# Side-chain replacements in a nanobody against an Orchidvirus protein

The surface covered by the nanobody ran from a loop bearing tryptophan and isoleucine, across a strand carrying a glutamate, to a second loop and the charged side of a helix. It belonged to the helix-turn-helix DNA binding domain protein of Orchidvirus, of which the sequence here may be one domain.

Target: MKVTVTQEHIDKGKPWEICNCPIALALKEKGFANVEVSTLAISVGKNNQALLNHYSVPSIAKQFIKAFDDGQTVEPFEFETRRYNNED

Starting nanobody: EVQLVESGGGLVQPGRSLTLSCAASGFTFSNFAMGWYRQAPGKQRELVAAIFFGGAYYADSVKGRFTISRDNAKNSIYLQMNSLRPEDTALYYCAALGHDPTTPKYWGQGTQVTVSS

Modelled complex:
């Protein structure tokens, strides 16, 4: 899955909040109702369903997360990620 | 004001169990990941367990013995510690995490756990 983080996501994102950071907002825009972002995993669910789908967090996304939480200026970016335990 | 208040520490014999509790206030508890950390005298503070919405993560030294849990209705997390060993002796801290368990945002004051014969 390709995740595209725009300047709008950055402007609206909240630092430190695992469900409201720029990456989480980008995932919500893709149609995931429930999103959790961490440096360990991205976890998602649809329509208030449980967070059953887990995705890997590449180093570029980890670097972005740390920079954003530290209050540094960050740029729009995109990354590829892969589902664990692929249960469609 | 953010507060994280740990309880449940004490002196126990090897092989016994303890349950630690942490009550949180002053922030939106349900939006944060939470964790337990410990620091033994003369050592660096280390992650023991972290709980996110999608699951829990454990240090290798405690896997199979310790279980982290959370109760969003009580703004609380817990650490069930079974099969305690002398090397588990430490000051145990509750912490509120952002995205990265290595850099918690808020810390509690800690509760002492001592495992000794």
């Amino acid at each position: 899955m390709k995740v595209t983080v725009t300047q709008e996501h950055i402007d609206k994102g909240k630092p430190w909040e695992i469900c409201n950071c720029p990456i989480a907002l980008a995932l919500k825009e893709k149609g995931f109702a429930n999103v959790e972002v961490s440096t360990l995993a991205i976890s998602v669910g649809k329509n208030n369903q449980a967070l059953l789908n887990h995705y890997s967090v590449p180093s570029i996304a980890k670097q972005f997360i740390k920079a954003f939480d530290d209050g540094q200026t960050v740029e729009p970016f995109e990354f590829e990620t892969r589902r664990y335990n692929n249960e469609d | 004001e953010v507060q994280l208040v740990e309880s449940g520490g004490g002196l126990v014999q090897p092989g016994r169990s303890l349950t630690l509790s942490c009550a949180a206030s002053g922030f939106t508890f349900s939006n944060f990941a939470m964790g337990w950390y410990r620091q033994a005298p003369g050592k660096q503070r280390e992650l023991v367990a972290a709980i996110f919405f999608g699951g829990a993560y454990y240090a290798d030294s405690v896997k199979g013995r310790f279980t982290i849990s959370r109760d969003n209705a009580k703004n609380s997390i817990y650490l069930q510690m079974n099969s305690l060993r002398p090397e588990d002796t430490a000051l145990y801290y509750c912490a509120a995490l952002g995205h990265d368990p290595t850099t918690p945002k808020y810390w509690g004051q800690g509760t002492q756990v001592t495992v000794s014969s």

Residues were numbered sequentially along each chain, without an antibody numbering scheme, and the nanobody's binding loops are called CDR1, CDR2 and CDR3. All structures and binding outcomes were computed predictions, not measurements. Each mutant was compared with the parent sequence, meaning the best design up to that point.

## 1. G54S

Serine replaced Gly54 in CDR2, whose backbone hydrogen-bonded to target Glu36. Predicted binding was greatly improved, and the mutant became the parent sequence. Ser54 kept the backbone bond, added a side-chain bond to Glu36 and rested against target Leu51. A small hydroxyl donor probably suited the neighbouring carboxylate.

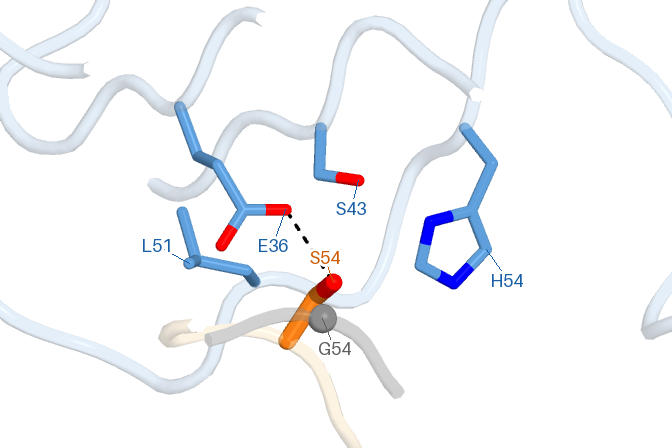
G54S, with the old residue in gray, the new in orange, and target Glu36, Ser43, Leu51 and His54 in blue. Each close-up shows one of several predicted models, with close polar atoms joined by dashes; a bond that most other predictions lack is treated as absent in the text.

## 2. D100N

Asp100 in CDR3, which lay against target Thr39, became asparagine. Predicted binding was essentially unchanged, so aspartate stayed. The similarly shaped amide preserved the contact, suggesting that charge mattered little in this background.

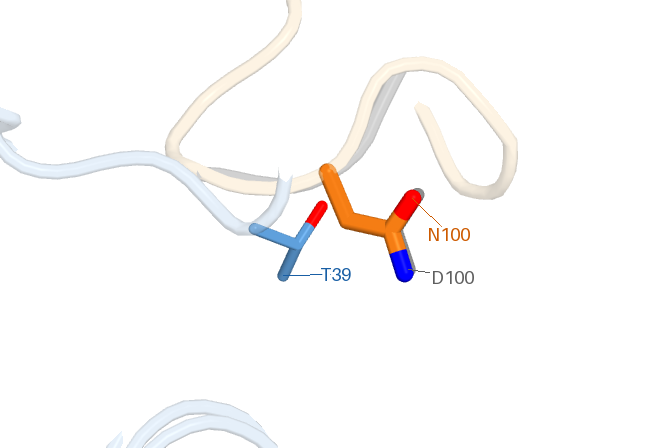
D100N beside target Thr39.

## 3. G55N

Gly55 in CDR2 had no consistent target contact before its replacement by asparagine. The predicted effect was positive, and Asn55 was carried forward. It lay against target Glu36 and hydrogen-bonded to both Glu36 and Ser43, plausibly bridging these strand residues. Elsewhere, binder Phe52 reached target Ile18 and binder Asp100 formed a salt bridge with target Lys66, although Ser54 lost its side-chain bond to Glu36.

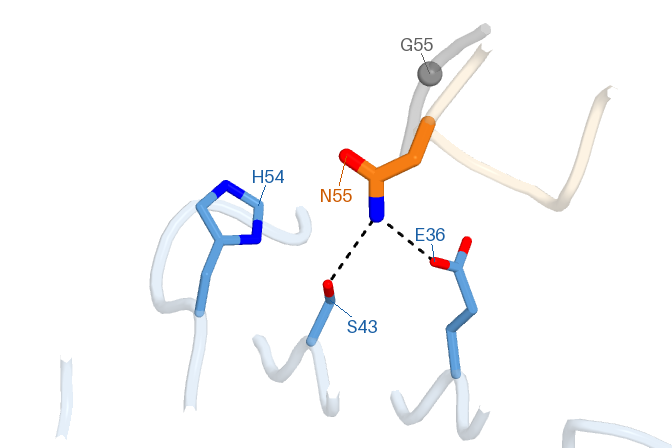
G55N with target Glu36, Ser43 and His54.

## 4. G98Y

Tyrosine replaced Gly98, a CDR3 residue that only grazed target Trp16 and Ile18. Predicted binding was sharply reduced, and glycine was retained. The complex could not be modelled reliably. The ring may have lacked room, or the loop may have needed glycine's flexibility.

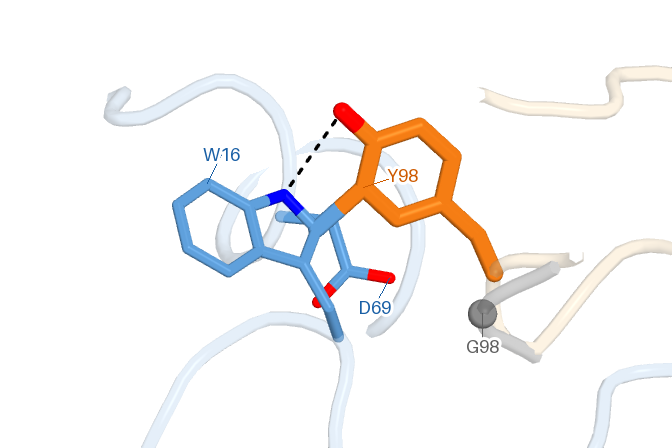
G98Y with target Trp16 and Asp69.

## 5. F52L and Y57W

In CDR2, leucine replaced Phe52, which contacted target Ile18, Glu36 and Ser38, while tryptophan replaced Tyr57, which leaned on target Leu40. The pair had a strongly negative predicted effect and was dropped. No dependable binding arrangement emerged, and this mutant alone could not apportion the loss.

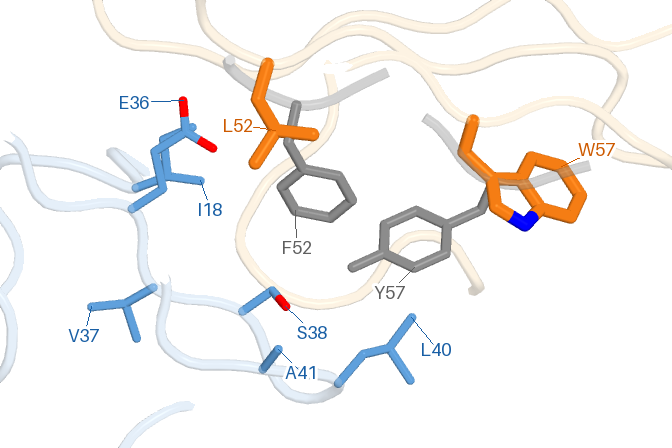
F52L and Y57W with target Ile18, Glu36, Ser38 and Leu40.

## 6. K105S

Lys105 in CDR3, resting against target Trp16, was shortened to serine. Predicted binding was greatly reduced, so lysine remained. Ser105 still touched Trp16, while binder Asn55 lost its packing against target Glu36. Lysine's long chain and charge may have suited the indole ring better, but the contacts hardly explained so large a loss.

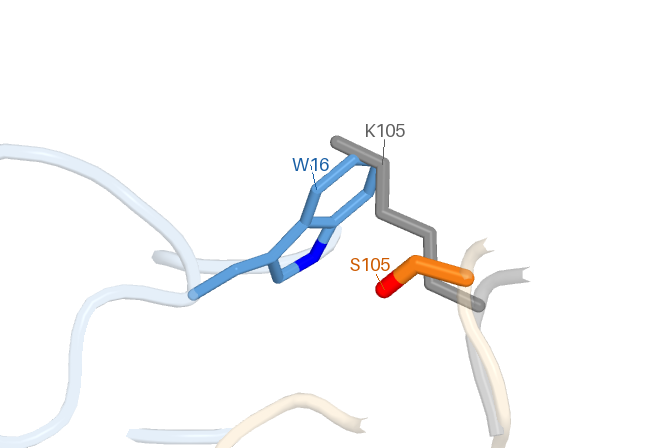
K105S beside target Trp16.

## 7. F52L

Leucine alone replaced Phe52, the CDR2 ring against target Ile18, Glu36 and Ser38. The predicted effect was negative, and the parent sequence stood. Leu52 kept Ile18 and Glu36 but lost Ser38. Binder His99 also lost Ser38, while gaining a bond to the backbone of target Glu17. The broad ring probably covered this patch better. The loss was milder than with Y57W present, suggesting that tryptophan had added to it.

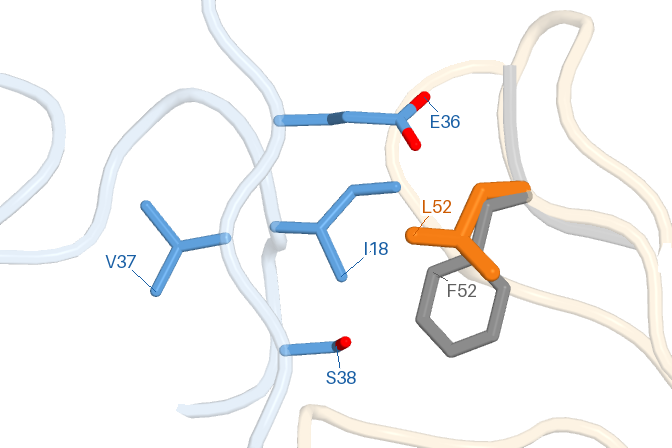
F52L with target Ile18, Glu36, Val37 and Ser38.

## 8. T28H

Thr28 in CDR1, in marginal contact with target Glu17, became histidine. The predicted effect was roughly neutral, and threonine was kept. His28 likewise only brushed Glu17, consistent with a peripheral position.

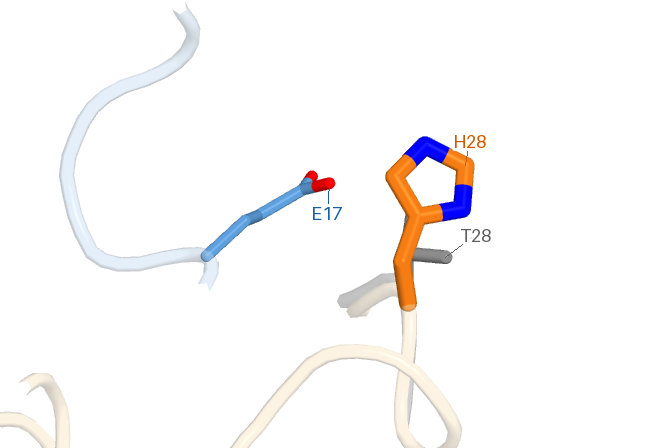
T28H beside target Glu17.

## 9. Y57L

Leucine replaced Tyr57, the CDR2 residue lying over target Leu40. Predicted binding was reduced, and the mutant was set aside. Leu57 still met Leu40, so no lost partner explained the result, although a flat ring may have offered more packing surface.

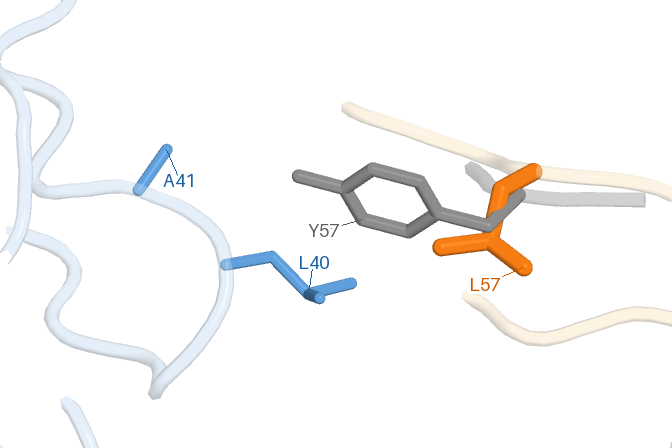
Y57L with target Leu40 and Ala41.

## 10. N55L

Asn55 in CDR2, hydrogen-bonded to target Glu36 and Ser43, was exchanged for leucine. The replacement had a negative predicted effect and was not kept. Leu55 contacted target His54 and made neither bond. Because the two side chains are similar in size, the polar amide was probably what mattered.

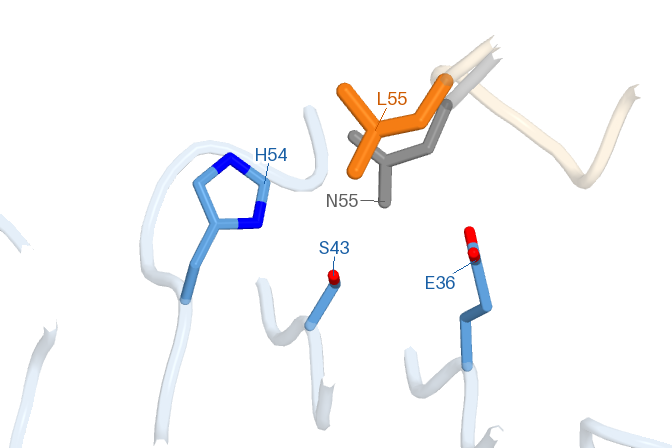
N55L with target Glu36, Ser43 and His54.

## 11. H99S and T103V

In CDR3, His99 became serine and Thr103 became valine. The histidine had nestled among target Trp16, Ile18, Cys21, Val37, Ser38 and Ile65, hydrogen-bonding to Thr39 and Asp69, whereas the threonine had merely skimmed Trp16. Predicted binding was improved, and both replacements entered the parent sequence.

Ser99 gave up most of those partners but kept Ser38 and the backbone bonds to Thr39, and added a bond to the Val37 backbone. Val103 remained peripheral, and binder Asp100 gained packing against target Lys66. A compact polar residue may have seated the loop better, although this mutant did not separate the two replacements.

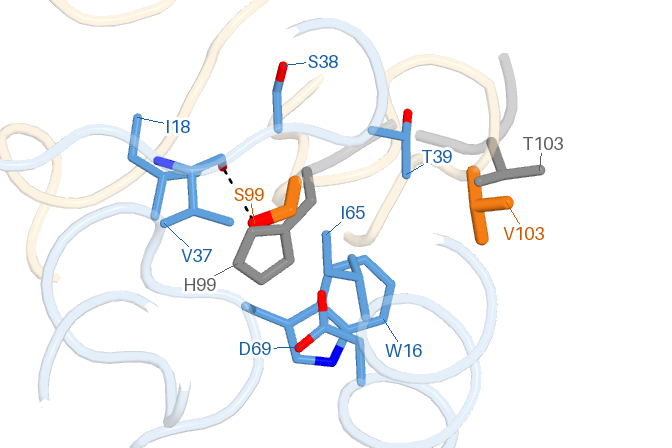
H99S and T103V with target Trp16, Val37, Ser38, Thr39 and Asp69.

## 12. S99R

Arginine replaced Ser99, the CDR3 residue bonded to target Val37 and Thr39. The predicted effect was strongly negative, leaving serine in place. The modelled complex was too uncertain to assign contacts. A long, charged side chain was probably difficult to accommodate in this partly hydrophobic recess.

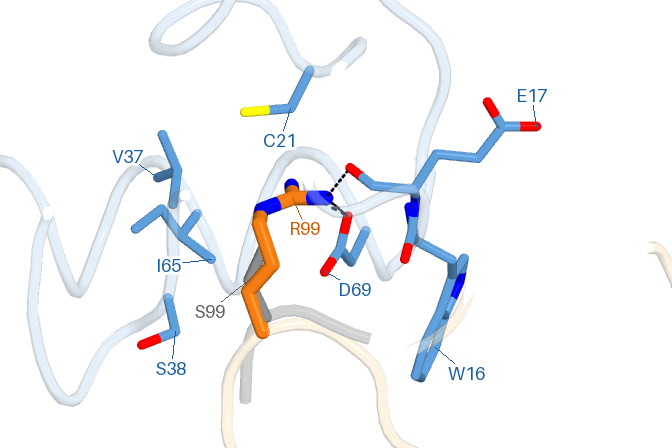
S99R with target Trp16, Cys21, Val37, Ile65 and Asp69.

## 13. S99T and V103T

Threonine replaced two CDR3 residues: Ser99, bonded to target Val37 and Thr39, and Val103, at the edge of target Trp16. Predicted binding was much reduced, and neither replacement was retained. Thr99 kept the Thr39 bonds, touched target Ile18 and Ile65 and bonded to Asp69, but lost Val37 and Ser38. Binder Phe52 gained target Leu40, while Asn55 lost packing against Glu36. The extra methyl group at 99 may have redirected the hydroxyl, though the loss of Val103 could also have contributed.

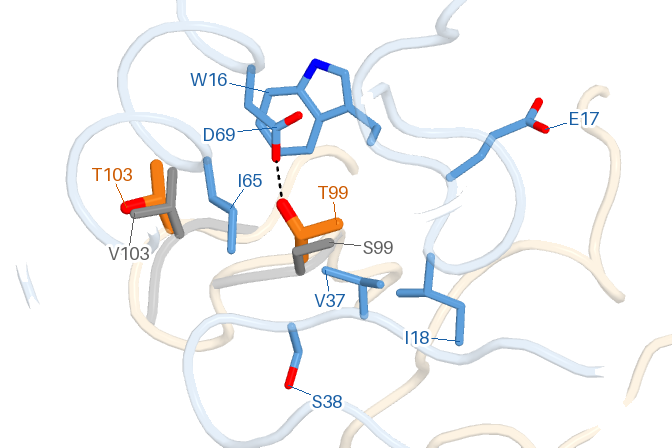
S99T and V103T with target Trp16, Ile18, Val37, Ile65 and Asp69.

## 14. G98Q and P101E

In CDR3, glutamine replaced Gly98, which lightly touched target Trp16 and Ile18, and glutamate replaced Pro101, which sat against target Leu40. A large negative effect was predicted, so the parent sequence stood. No reliable complex was obtained. Glycine and proline both shape backbones, and losing either could have disturbed the loop.

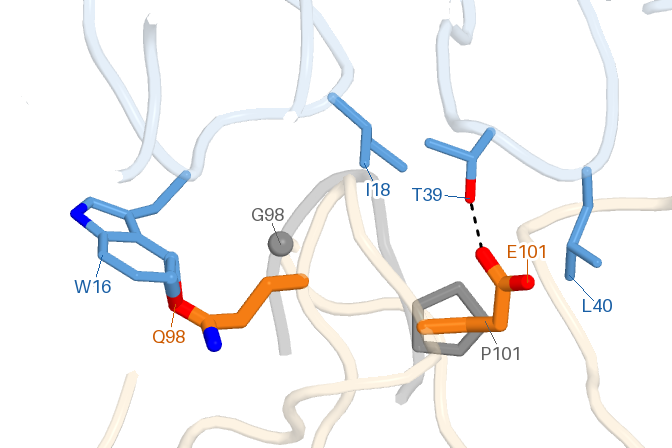
G98Q and P101E with target Trp16, Ile18, Thr39 and Leu40.

## 15. S99H

Binder Ser99, contacting target Val37, Ser38 and Thr39, reverted to histidine while Val103 remained. Predicted binding was reduced, and serine was kept. His99 recovered its extensive packing and its bond to target Asp69, but lacked the Val37 backbone bond. Binder Ser54 regained contacts with target Glu36 and Leu51, while Asp100 lost packing against Lys66. This comparison isolated an advantage for serine, suggesting that a well-placed hydrogen bond outweighed broader contact.

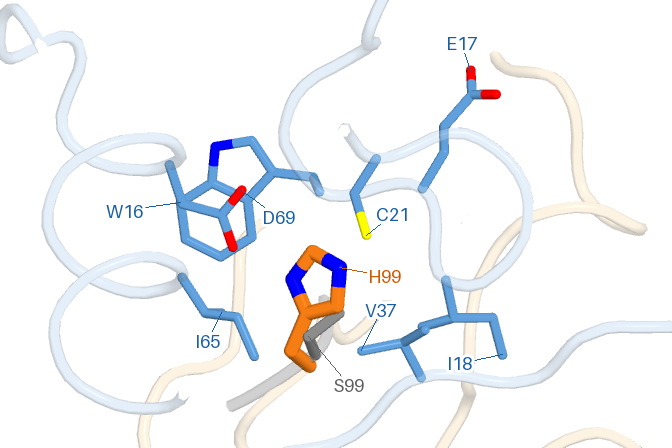
S99H with target Trp16, Ile18, Cys21, Val37, Ile65 and Asp69.

## 16. S99I and D100T

Isoleucine replaced Ser99, bonded to target Val37 and Thr39, and threonine replaced Asp100, which touched Thr39 and formed a salt bridge with target Lys66. This CDR3 pair greatly reduced predicted binding and was discarded. The nanobody could not be placed with confidence. Removal of the serine hydroxyl, loss of the charge or added branching could each have been responsible.

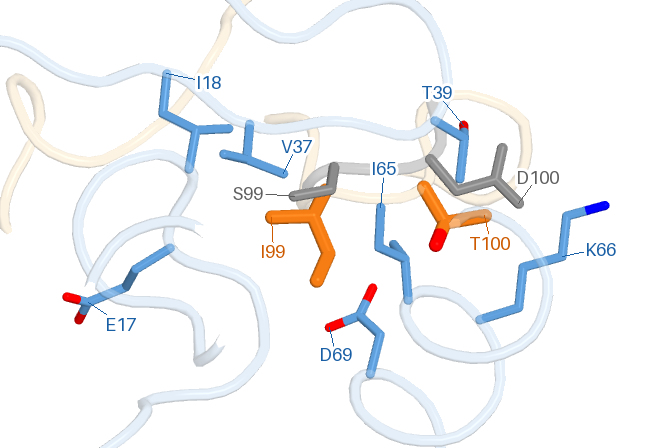
S99I and D100T with target Val37, Thr39, Ile65 and Lys66.

## The resulting design and the target's preferences

The best design carried G54S, G55N, H99S and T103V. Its interface was modelled confidently, and predicted binding was greatly improved over the start.

Final nanobody: EVQLVESGGGLVQPGRSLTLSCAASGFTFSNFAMGWYRQAPGKQRELVAAIFFSNAYYADSVKGRFTISRDNAKNSIYLQMNSLRPEDTALYYCAALGSDPTVPKYWGQGTQVTVSS

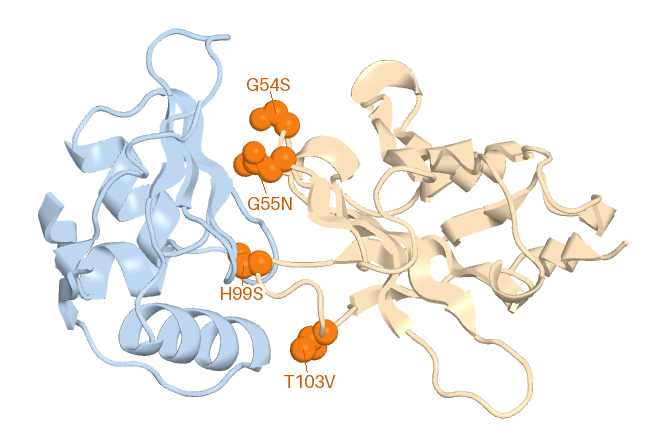
The final complex, with the target pale blue, the binder pale orange and side chains differing from the start as orange spheres.

In CDR2, the predictions favored aromatic Phe52 and Tyr57 against target Ile18, Ser38 and Leu40, with an amide at 55 bonding to target Glu36 and Ser43. Serine was preferred to glycine at 54, although its contacts did not persist in the final model.

In CDR3, they favored a small hydroxyl at 99 directed at the backbone of target Val37, and lysine at 105 against target Trp16. Asp100 paired with target Lys66 and Pro101 covered target Leu40, but the need for that charge, that proline or Val103 was not individually established. The predictions argued against leucine at binder positions 52, 55 and 57, a short side chain at 105, and added bulk at 98 or 99.